# Nanobody substitutions against a RelE/ParE family toxin

Target sequence: MKITLTEAFQRDAKTLAAPEQAALLEVLLKIPASLKDLHRHQGLGLRKIHASGVFEARVGLGLRIVFGYRENEIFLHRVGTHEDVRRYLKSL

Starting nanobody (VHH) sequence: QVQLQESGGGLVQPGGSLRLSCAASGFTSNLQIMRWYRQAPGEEREFVAFIIVLLGITNYADSVKGRFTISRDNGKNTLYLQMNSLKPEDTAVYFCVAAQPLRPESWGQGTQVTVSS

Predicted starting complex, target first:
Amino acid sequence: MKITLTEAFQRDAKTLAAPEQAALLEVLLKIPASLKDLHRHQGLGLRKIHASGVFEARVGLGLRIVFGYRENEIFLHRVGTHEDVRRYLKSL
Amino acid sequence: QVQLQESGGGLVQPGGSLRLSCAASGFTSNLQIMRWYRQAPGEEREFVAFIIVLLGITNYADSVKGRFTISRDNGKNTLYLQMNSLKPEDTAVYFCVAAQPLRPESWGQGTQVTVSS
């Protein structure tokens, strides 16, 4: 499974505090398995939020990650607060 | 599966420096997460540092922050841990650990670091 990211995602990830980056690491490792069985990974809160294949998941207690998934590829878009993610989704 | 081989451990006096290496092979994903853990006698394994190669993100335990630097060689799949200002409390077996999606994490055999007068 190939993972692609945007410059925006890279900037988002680098601005996170150290505990948040550790939480992001754990989520990135779990997402591919969770995509195979959404019911199995309730702790991530993984859900499809757009018919085009856009998903969100929780990162720690206060953050969300937004990504696309199609075929065998994951496209990391943003990681940030609920407000950051909501703002991103409105701009689509 | 990822194969890992640590080297560079040894005996060093307090305040000294040491560089650990971890040769890695067998990654099948571009999301490559590499970590250092350490274990002192009678203690549980302790996180030291990680790097998420694709993102260029490094992260450190508070106990080593400012003294240790994790890095990776672009062309050789080698992970490094530069350890400066070493203290007796840093004495441990240091393990290199690799993770990638859909695969169990892989652990090296460890390299002993001893900080003593």
């Amino acid at each position: 499974m190939k993972i692609t990211l945007t410059e925006a995602f890279q900037r988002d990830a680098k601005t996170l505090a150290a505990p948040e980056q550790a939480a992001l690491l754990e989520v990135l490792l779990k997402i591919p398995a969770s995509l195979k069985d959404l019911h199995r990974h309730q702790g991530l809160g993984l859900r499809k939020i757009h018919a085009s294949g856009v998903f969100e998941a929780r990162v720690g207690l206060g953050l969300r990650i937004v990504f696309g998934y199609r075929e065998n590829e994951i496209f990391l878009h943003r990681v940030g607060t609920h407000e950051d993610v909501r703002r991103y989704l409105k701009s689509l | 599966q990822v194969q890992l081989q640590e080297s560079g451990g040894g005996l060093v006096q307090p305040g000294g420096s040491l560089r650990l290496s971890c040769a890695a092979s067998g990654f099948t994903s571009n999301l490559q997460i590499m970590r250092w853990y350490r274990q002192a006698p009678g203690e549980e394994r302790e996180f030291v540092a990680f790097i998420i190669v694709l993102l260029g993100i490094t992260n450190y335990a508070d106990s080593v922050k400012g003294r240790f630097t994790i890095s990776r060689d672009n062309g050789k799949n080698t992970l490094y841990l530069q350890m400066n200002s070493l203290k007796p409390e840093d004495t441990a077996v240091y393990f290199c650990v690799a993770a990638q999606p859909l695969r169990p994490e892989s652990w090296g055999q460890g390299t002993q670091v001893t900080v003593s007068s």

The target was a type II toxin-antitoxin system RelE/ParE family toxin from a Deltaproteobacteria bacterium. Its site was largely hydrophobic, with helical Leu25, Leu28 and Leu29 beside strand residues Ile3 and Leu5. The nanobody's CDR1 covered target Ile3 and the helical leucines, CDR2 reached from the strand to Ala13, Gln21 and Leu25, and CDR3 lay along Leu29 to Lys36.

Every structure and binding effect described here was a computational prediction, not a measurement. Residues are numbered sequentially along each chain, not by an antibody scheme, and the parent sequence means the best design at the time of each trial.

Trial 1. Binder Leu31 to Phe in CDR1, with Thr58 to Ile and Asn59 to Leu in CDR2, was predicted to be highly damaging. Leu31 had rested against target Ile3 and Leu28, Thr58 had grazed Gln21, and Asn59 had hydrogen bonded to the backbone of Ala18. The variant could not be placed reliably on the target, so its contacts were unknown, and the parent sequence was kept.

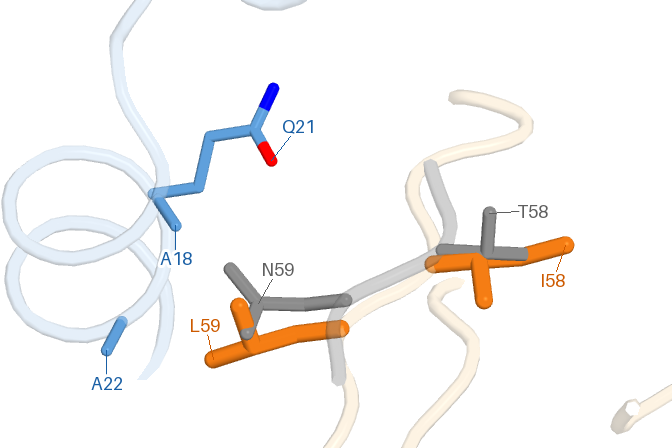
Binder Asn59 to Leu and Thr58 to Ile near target Ala18, Gln21 and Ala22, with old side chains gray, new ones orange and target residues blue. Each close-up shows one of several predicted models, with close polar atoms joined by dashes; the description keeps to bonds found in a majority of the models.

Trial 2. With binder Leu102 to Ile in CDR3, predicted affinity fell sharply. Leucine had contacted target Pro32, Ala33 and Lys36, whereas isoleucine reached only Pro32 and Lys36. The two side chains are equal in size, so branching nearer the backbone may have spoiled the fit against this helix.

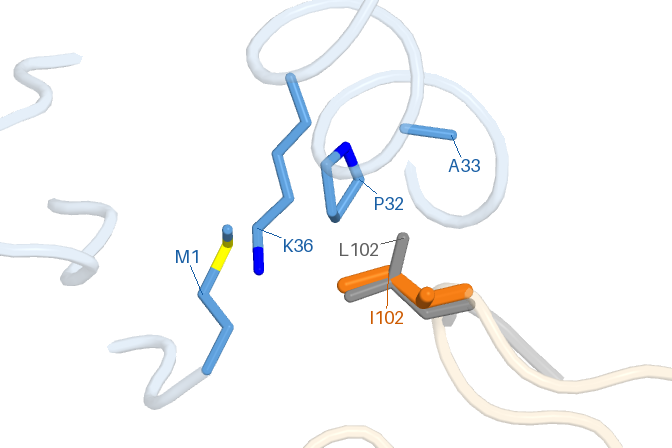
Binder Leu102 to Ile beside target Met1, Pro32, Ala33 and Lys36.

Trial 3. Binder Arg35 to Pro in CDR1 was computed to be strongly unfavorable. Arginine had formed a salt bridge with target Glu26, and no dependable complex emerged with proline. Proline removes the positive charge and also restricts the backbone, and either effect could have been responsible.

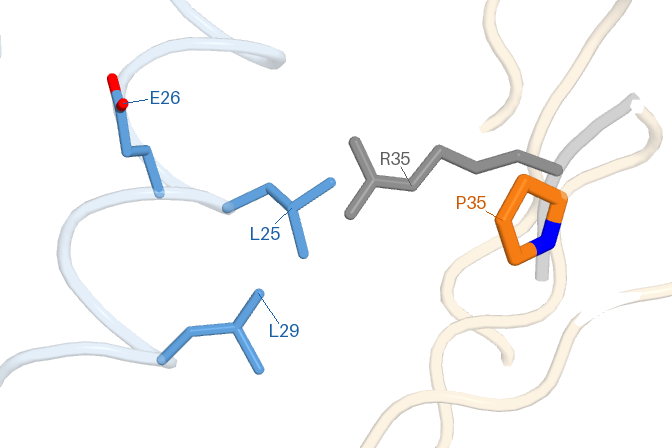
Binder Arg35 to Pro with target Leu25, Glu26 and Leu29.

Trial 4. Binder Leu55 to Trp and Asn59 to Met in CDR2, together with Leu102 to Trp in CDR3, made the modelled interaction much weaker. Leu55 had lain against target Leu5 and Phe9, with a backbone hydrogen bond to Gln10. Asn59 had bonded to target Ala18, and Leu102 had covered Pro32, Ala33 and Lys36. The new binding geometry was uncertain, but the tryptophans may have been too bulky for surfaces that accommodated leucine.

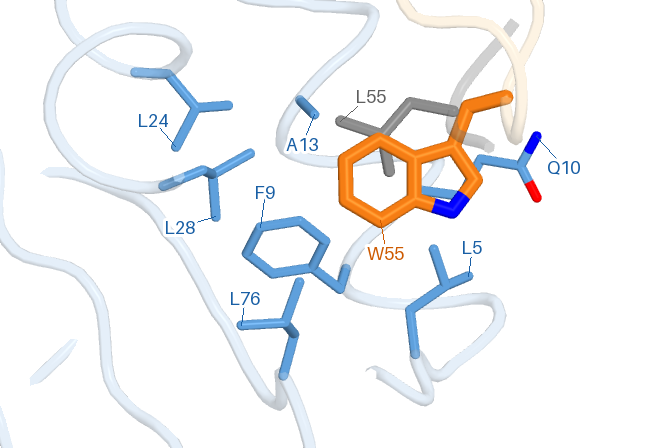
Binder Leu55 to Trp, overlaid on the parent pose, near target Leu5, Phe9, Gln10 and Ala13.

Trial 5. Binder Phe50 to Trp in CDR2 was predicted to be beneficial, and the variant became the parent sequence. Tryptophan met the same target residues as phenylalanine, namely Gln21, Ala22 and Leu25, and its larger ring probably covered that helical face more fully. The gain came despite the loss of hydrogen bonds from the binder's Leu55 backbone to target Gln10 and from binder Asn59 to the target's Ala18 backbone.

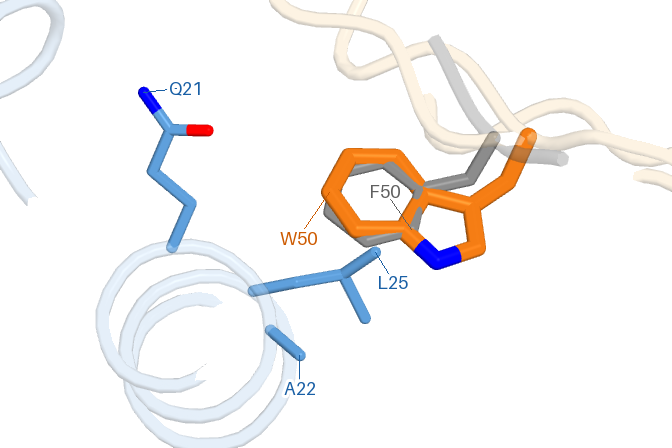
Binder Phe50 to Trp beside target Gln21, Ala22 and Leu25.

Trial 6. Binder Ile33 to Phe and Arg35 to Tyr in CDR1, plus Pro101 to Thr in CDR3, lowered predicted affinity greatly. Ile33 had sat on target Leu25 and Leu29, Arg35 had paired with Glu26, and Pro101 had touched Leu29 and Pro32. No trustworthy arrangement was found for the variant. Crowding by the new rings and loss of the charge pair were both plausible causes.

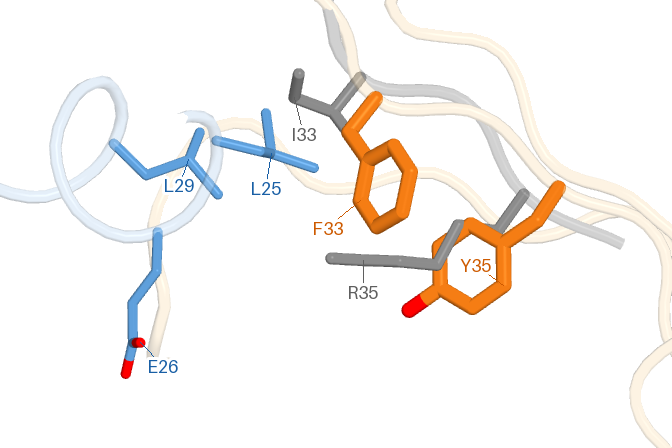
Binder Ile33 to Phe and Arg35 to Tyr with target Leu25, Glu26 and Leu29.

Trial 7. Binder Asn59 to Asp in CDR2 was predicted to be strongly deleterious. Both side chains only brushed target Ala18, so the contacts did not explain the result. A negative charge may have been costly at this edge of the interface.

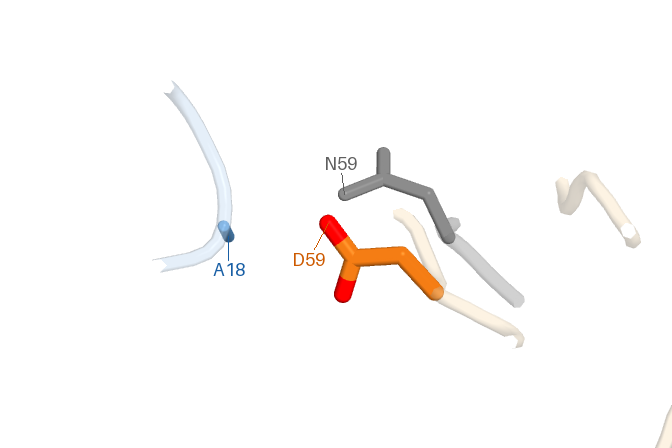
Binder Asn59 to Asp near target Ala18.

Trial 8. After binder Leu31 to Tyr in CDR1, with Ile52 to Val and Gly56 to Ala in CDR2, the modelled interaction became far weaker. Leu31 had contacted target Ile3 and Leu28, Ile52 had met Leu25, and Gly56 had no consistent partner. The variant's position was unresolved. As in trial 1, an aromatic ring replaced Leu31, but neither trial separated its effect from the accompanying substitutions.

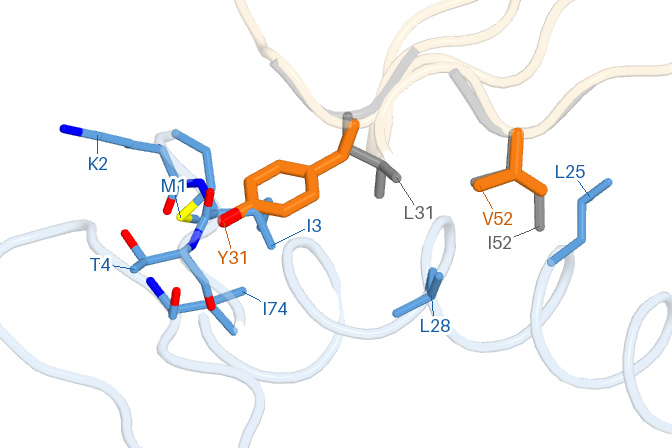
Binder Leu31 to Tyr and Ile52 to Val, overlaid on the parent pose, near target Ile3, Leu25 and Leu28.

Trial 9. The combination of binder Ser29 to Arg and Leu31 to Ile in CDR1 with Pro101 to Ile in CDR3 was computed to be very unfavorable. Ser29 had hydrogen bonded to the backbone of target Met1, while Leu31 and Pro101 had covered target Ile3, Leu28, Leu29 and Pro32 between them. The new contacts could not be assigned, though losing proline's rigidity may have loosened CDR3.

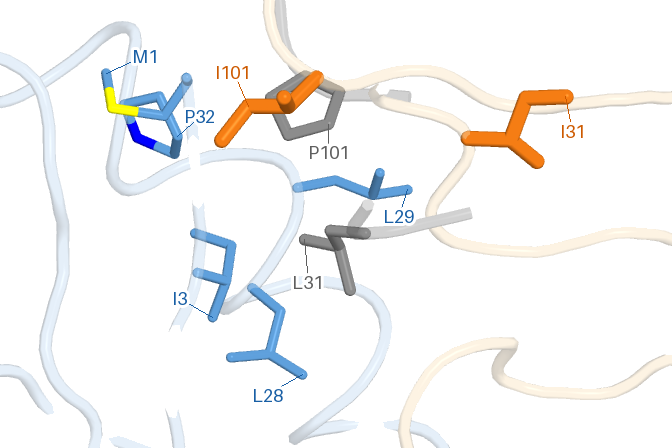
Binder Pro101 to Ile and Leu31 to Ile, overlaid on the parent pose, near target Ile3, Leu28, Leu29 and Pro32.

Trial 10. Binder Leu55 to His in CDR2, with Pro101 to Arg and Leu102 to Lys in CDR3, was predicted to be severely damaging. Leu55 had leaned on target Leu5, Phe9 and Gln10, and the CDR3 pair on Leu29, Pro32, Ala33 and Lys36. No convincing complex resulted. Polar and charged groups probably suited these mostly nonpolar surfaces poorly, and target Lys36 could have repelled the added positive charges.

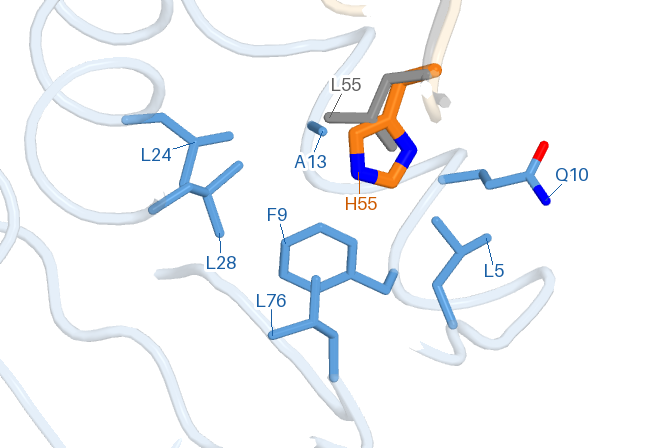
Binder Leu55 to His, overlaid on the parent pose, near target Leu5, Phe9, Gln10 and Ala13.

Trial 11. With binder Val53 to Ile and Leu54 to Ile in CDR2, and Ala99 to Gln in CDR3, predicted affinity rose, and all three were carried forward. Ala99 had scarcely reached target Leu29, whereas the longer glutamine packed against it. Position 54 kept target Leu5 but gave up Ile3, and position 53 made no lasting contact in either form. Binder Asn30 also lost its packing against target Ile3, as did binder Leu55 against Phe9. Better coverage of target Leu29 was a possible explanation, but no substitution was tested alone.

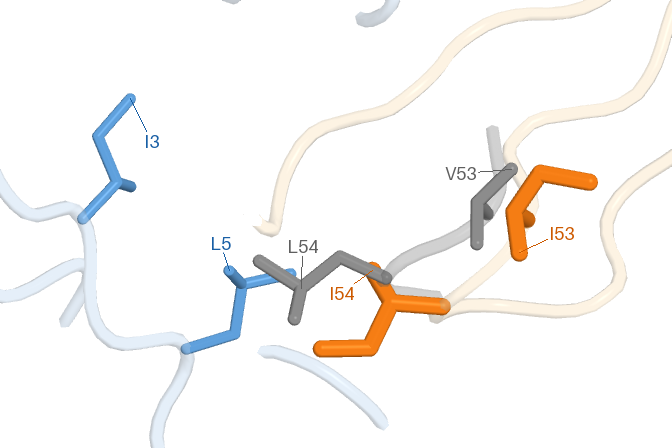
Binder Leu54 to Ile and Val53 to Ile beside target Ile3 and Leu5.

Trial 12. Binder Ile33 to Leu and Arg35 to Tyr in CDR1, along with Trp50 to Asp in CDR2, greatly weakened the modelled interaction. Ile33 had contacted target Leu25 and Leu29, Arg35 had bridged to Glu26, and Trp50 had covered Gln21, Ala22 and Leu25. The variant had no well-defined pose. Exchanging a broad ring for a small carboxylate could have removed hydrophobic packing, while tyrosine could not supply the salt bridge.

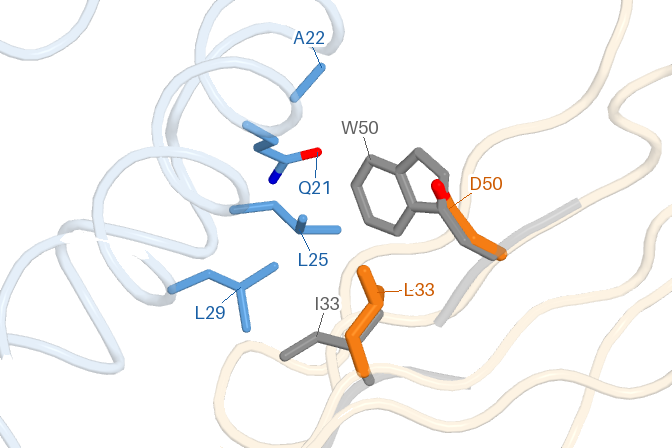
Binder Trp50 to Asp and Ile33 to Leu, overlaid on the parent pose, near target Gln21, Ala22, Leu25 and Leu29.

Trial 13. Binder Ser29 to Leu in CDR1 was predicted to be highly deleterious. In this parent sequence serine only skimmed target Ile3, and leucine found no regular partner. So small a contact change did not account for the outcome, although the loop's shape may have depended on a small polar residue.

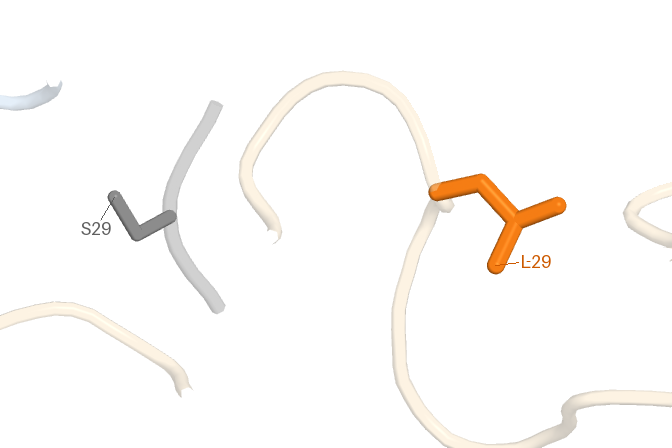
Binder Ser29 to Leu, with the parent nanobody overlaid on the new pose.

Trial 14. Binder Asn30 to Glu and Leu31 to Gly in CDR1, with Leu55 to Arg in CDR2, brought a steep fall in predicted affinity. Asn30 had hydrogen bonded to the backbone of target Ile3, Leu31 had met Ile3 and Leu28, and Leu55 had met Leu5, Gln10 and Ala13. The variant could not be positioned with confidence. Removing one leucine side chain and replacing another with a charge probably cost nonpolar contact on the target's strand.

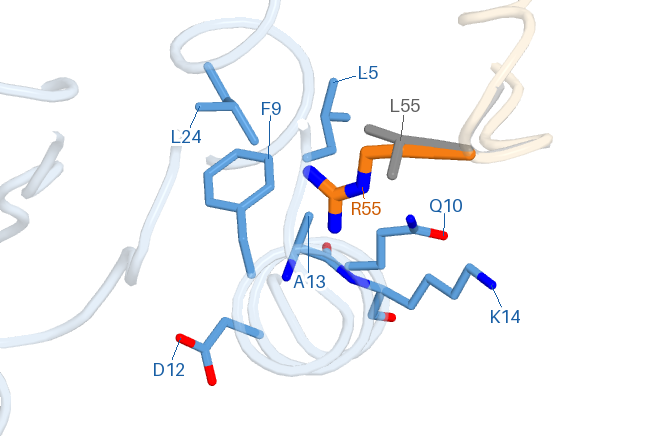
Binder Leu55 to Arg, overlaid on the parent pose, near target Leu5, Phe9, Gln10 and Ala13.

Trial 15. Binder Gly56 to Asp in CDR2 was predicted to be neutral and was not carried forward. Neither residue engaged the target consistently, which may explain why a charge was tolerated. Neighboring Leu55 regained its contact with target Phe9, without a clear computed benefit.

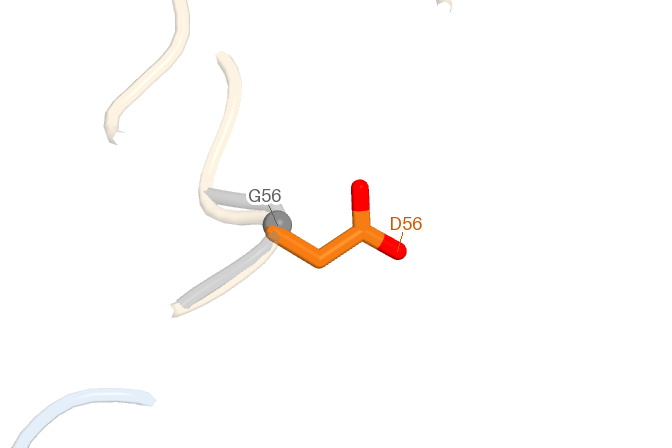
Close-up of binder Gly56 to Asp.

Trial 16. Binder Ile33 to Met and Arg35 to Glu in CDR1, plus Ile57 to Val in CDR2, were computed to be strongly unfavorable. Ile33 had rested on target Leu25 and Leu29, Arg35 had paired with Glu26, and Ile57 had lain among Ala13, Lys14 and Gln21. No reliable model of the new interface emerged. Charge reversal opposite target Glu26 was a likely contributor, and the shorter valine may have filled its space less well.

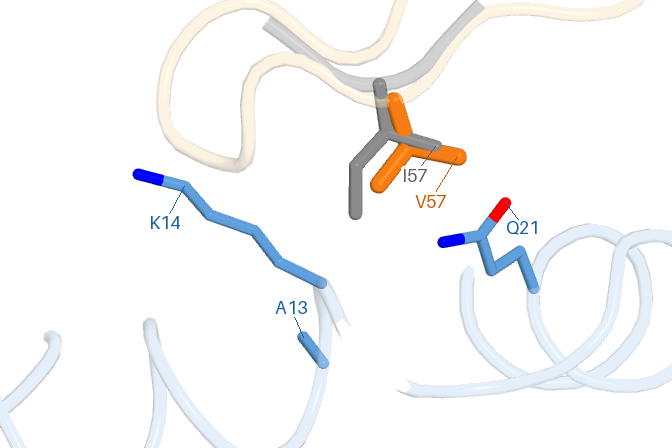
Binder Ile57 to Val, overlaid on the parent pose, near target Ala13, Lys14 and Gln21.

Trial 17. With binder Ile33 to Asn, Ile57 to Leu and Pro101 to Gly, one in each CDR, the modelled interaction got much weaker. Ile33 and Pro101 had both contacted target Leu29, and Ile57 had met Ala13, Lys14 and Gln21. The variant's binding mode remained unclear. Polar asparagine and flexible glycine would both be expected to cover the target's leucine poorly.

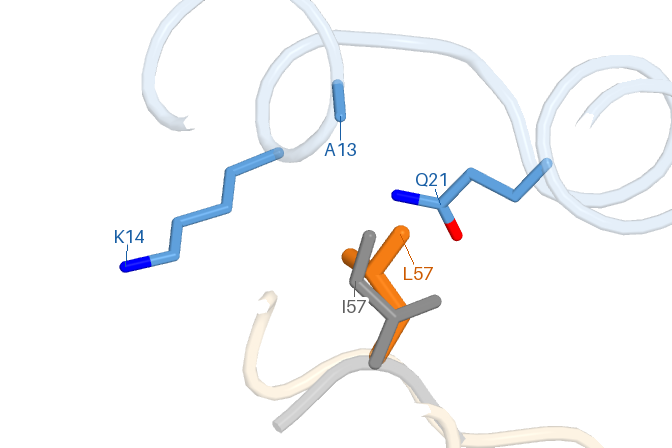
Binder Ile57 to Leu, overlaid on the parent pose, near target Ala13, Lys14 and Gln21.

Trial 18. Binder Asn30 to Val in CDR1, with Arg103 to Gln and Glu105 to Ala in CDR3, was predicted to be advantageous, and all three were kept. Asparagine's hydrogen bond to the backbone of target Ile3 gave way to light contact between valine and target Ile3 and Leu5. Binder positions 103 and 105 had no persistent target contact before or after. Valine may have suited the nonpolar strand, but the contacts did not clearly explain the gain or identify its source.

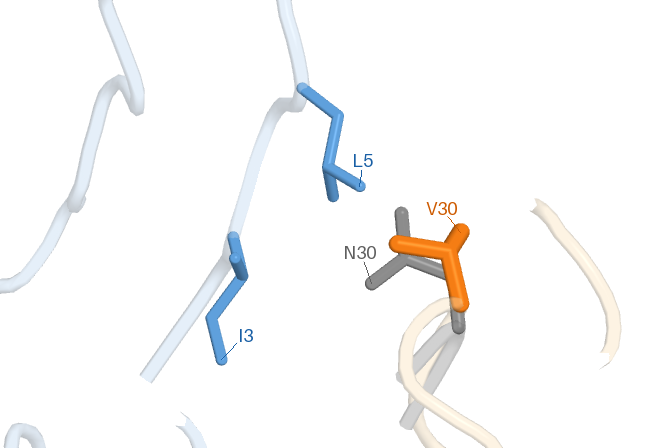
Binder Asn30 to Val beside target Ile3 and Leu5.

The best design overall came from trial 18: QVQLQESGGGLVQPGGSLRLSCAASGFTSVLQIMRWYRQAPGEEREFVAWIIIILGITNYADSVKGRFTISRDNGKNTLYLQMNSLKPEDTAVYFCVAQQPLQPASWGQGTQVTVSS

It carried Asn30 to Val, Phe50 to Trp, Val53 to Ile, Leu54 to Ile, Ala99 to Gln, Arg103 to Gln and Glu105 to Ala. Its modelled interaction was far stronger than that of the starting nanobody, and its interface was predicted with confidence.

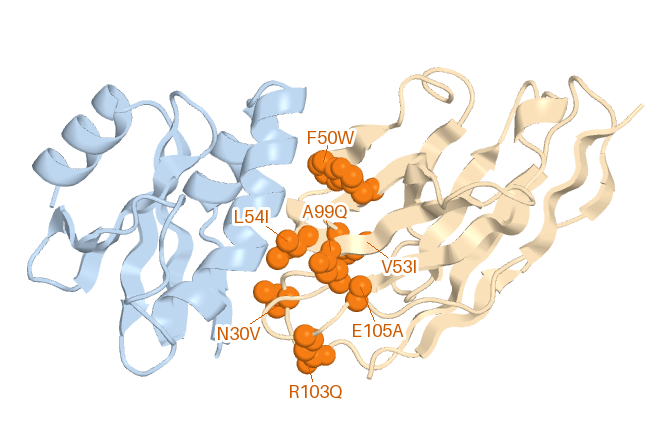
The final complex, with the target pale blue, the binder pale orange and side chains that differ from the start as orange spheres.

Against this target, the predictions favored a closely fitted hydrophobic surface. At its center, binder Leu31, Ile33, Trp50 and Ile52 covered target Ile3, Leu25, Leu28 and Leu29, and the larger ring at position 50 was the only gain traced to a single substitution. Aliphatic side chains at binder positions 54, 55 and 57 extended the interface over target Leu5, Gln10, Ala13, Lys14 and Gln21. In CDR3, Gln99, Pro101 and Leu102 followed the target from Leu29 to Lys36, with leucine clearly preferred to isoleucine at 102.

The predictions also favored keeping binder Ser29 over leucine and Asn59 over aspartate, despite their slight contacts. Every variant that replaced binder Arg35 fared much worse, although only proline was tested alone and the salt bridge to target Glu26 was not among the final design's main contacts. Combinations that put charges, glycine or bulky rings in place of the aliphatic contact residues were consistently disfavored, whereas several hydrogen bonds involving backbone atoms were lost while predicted affinity rose.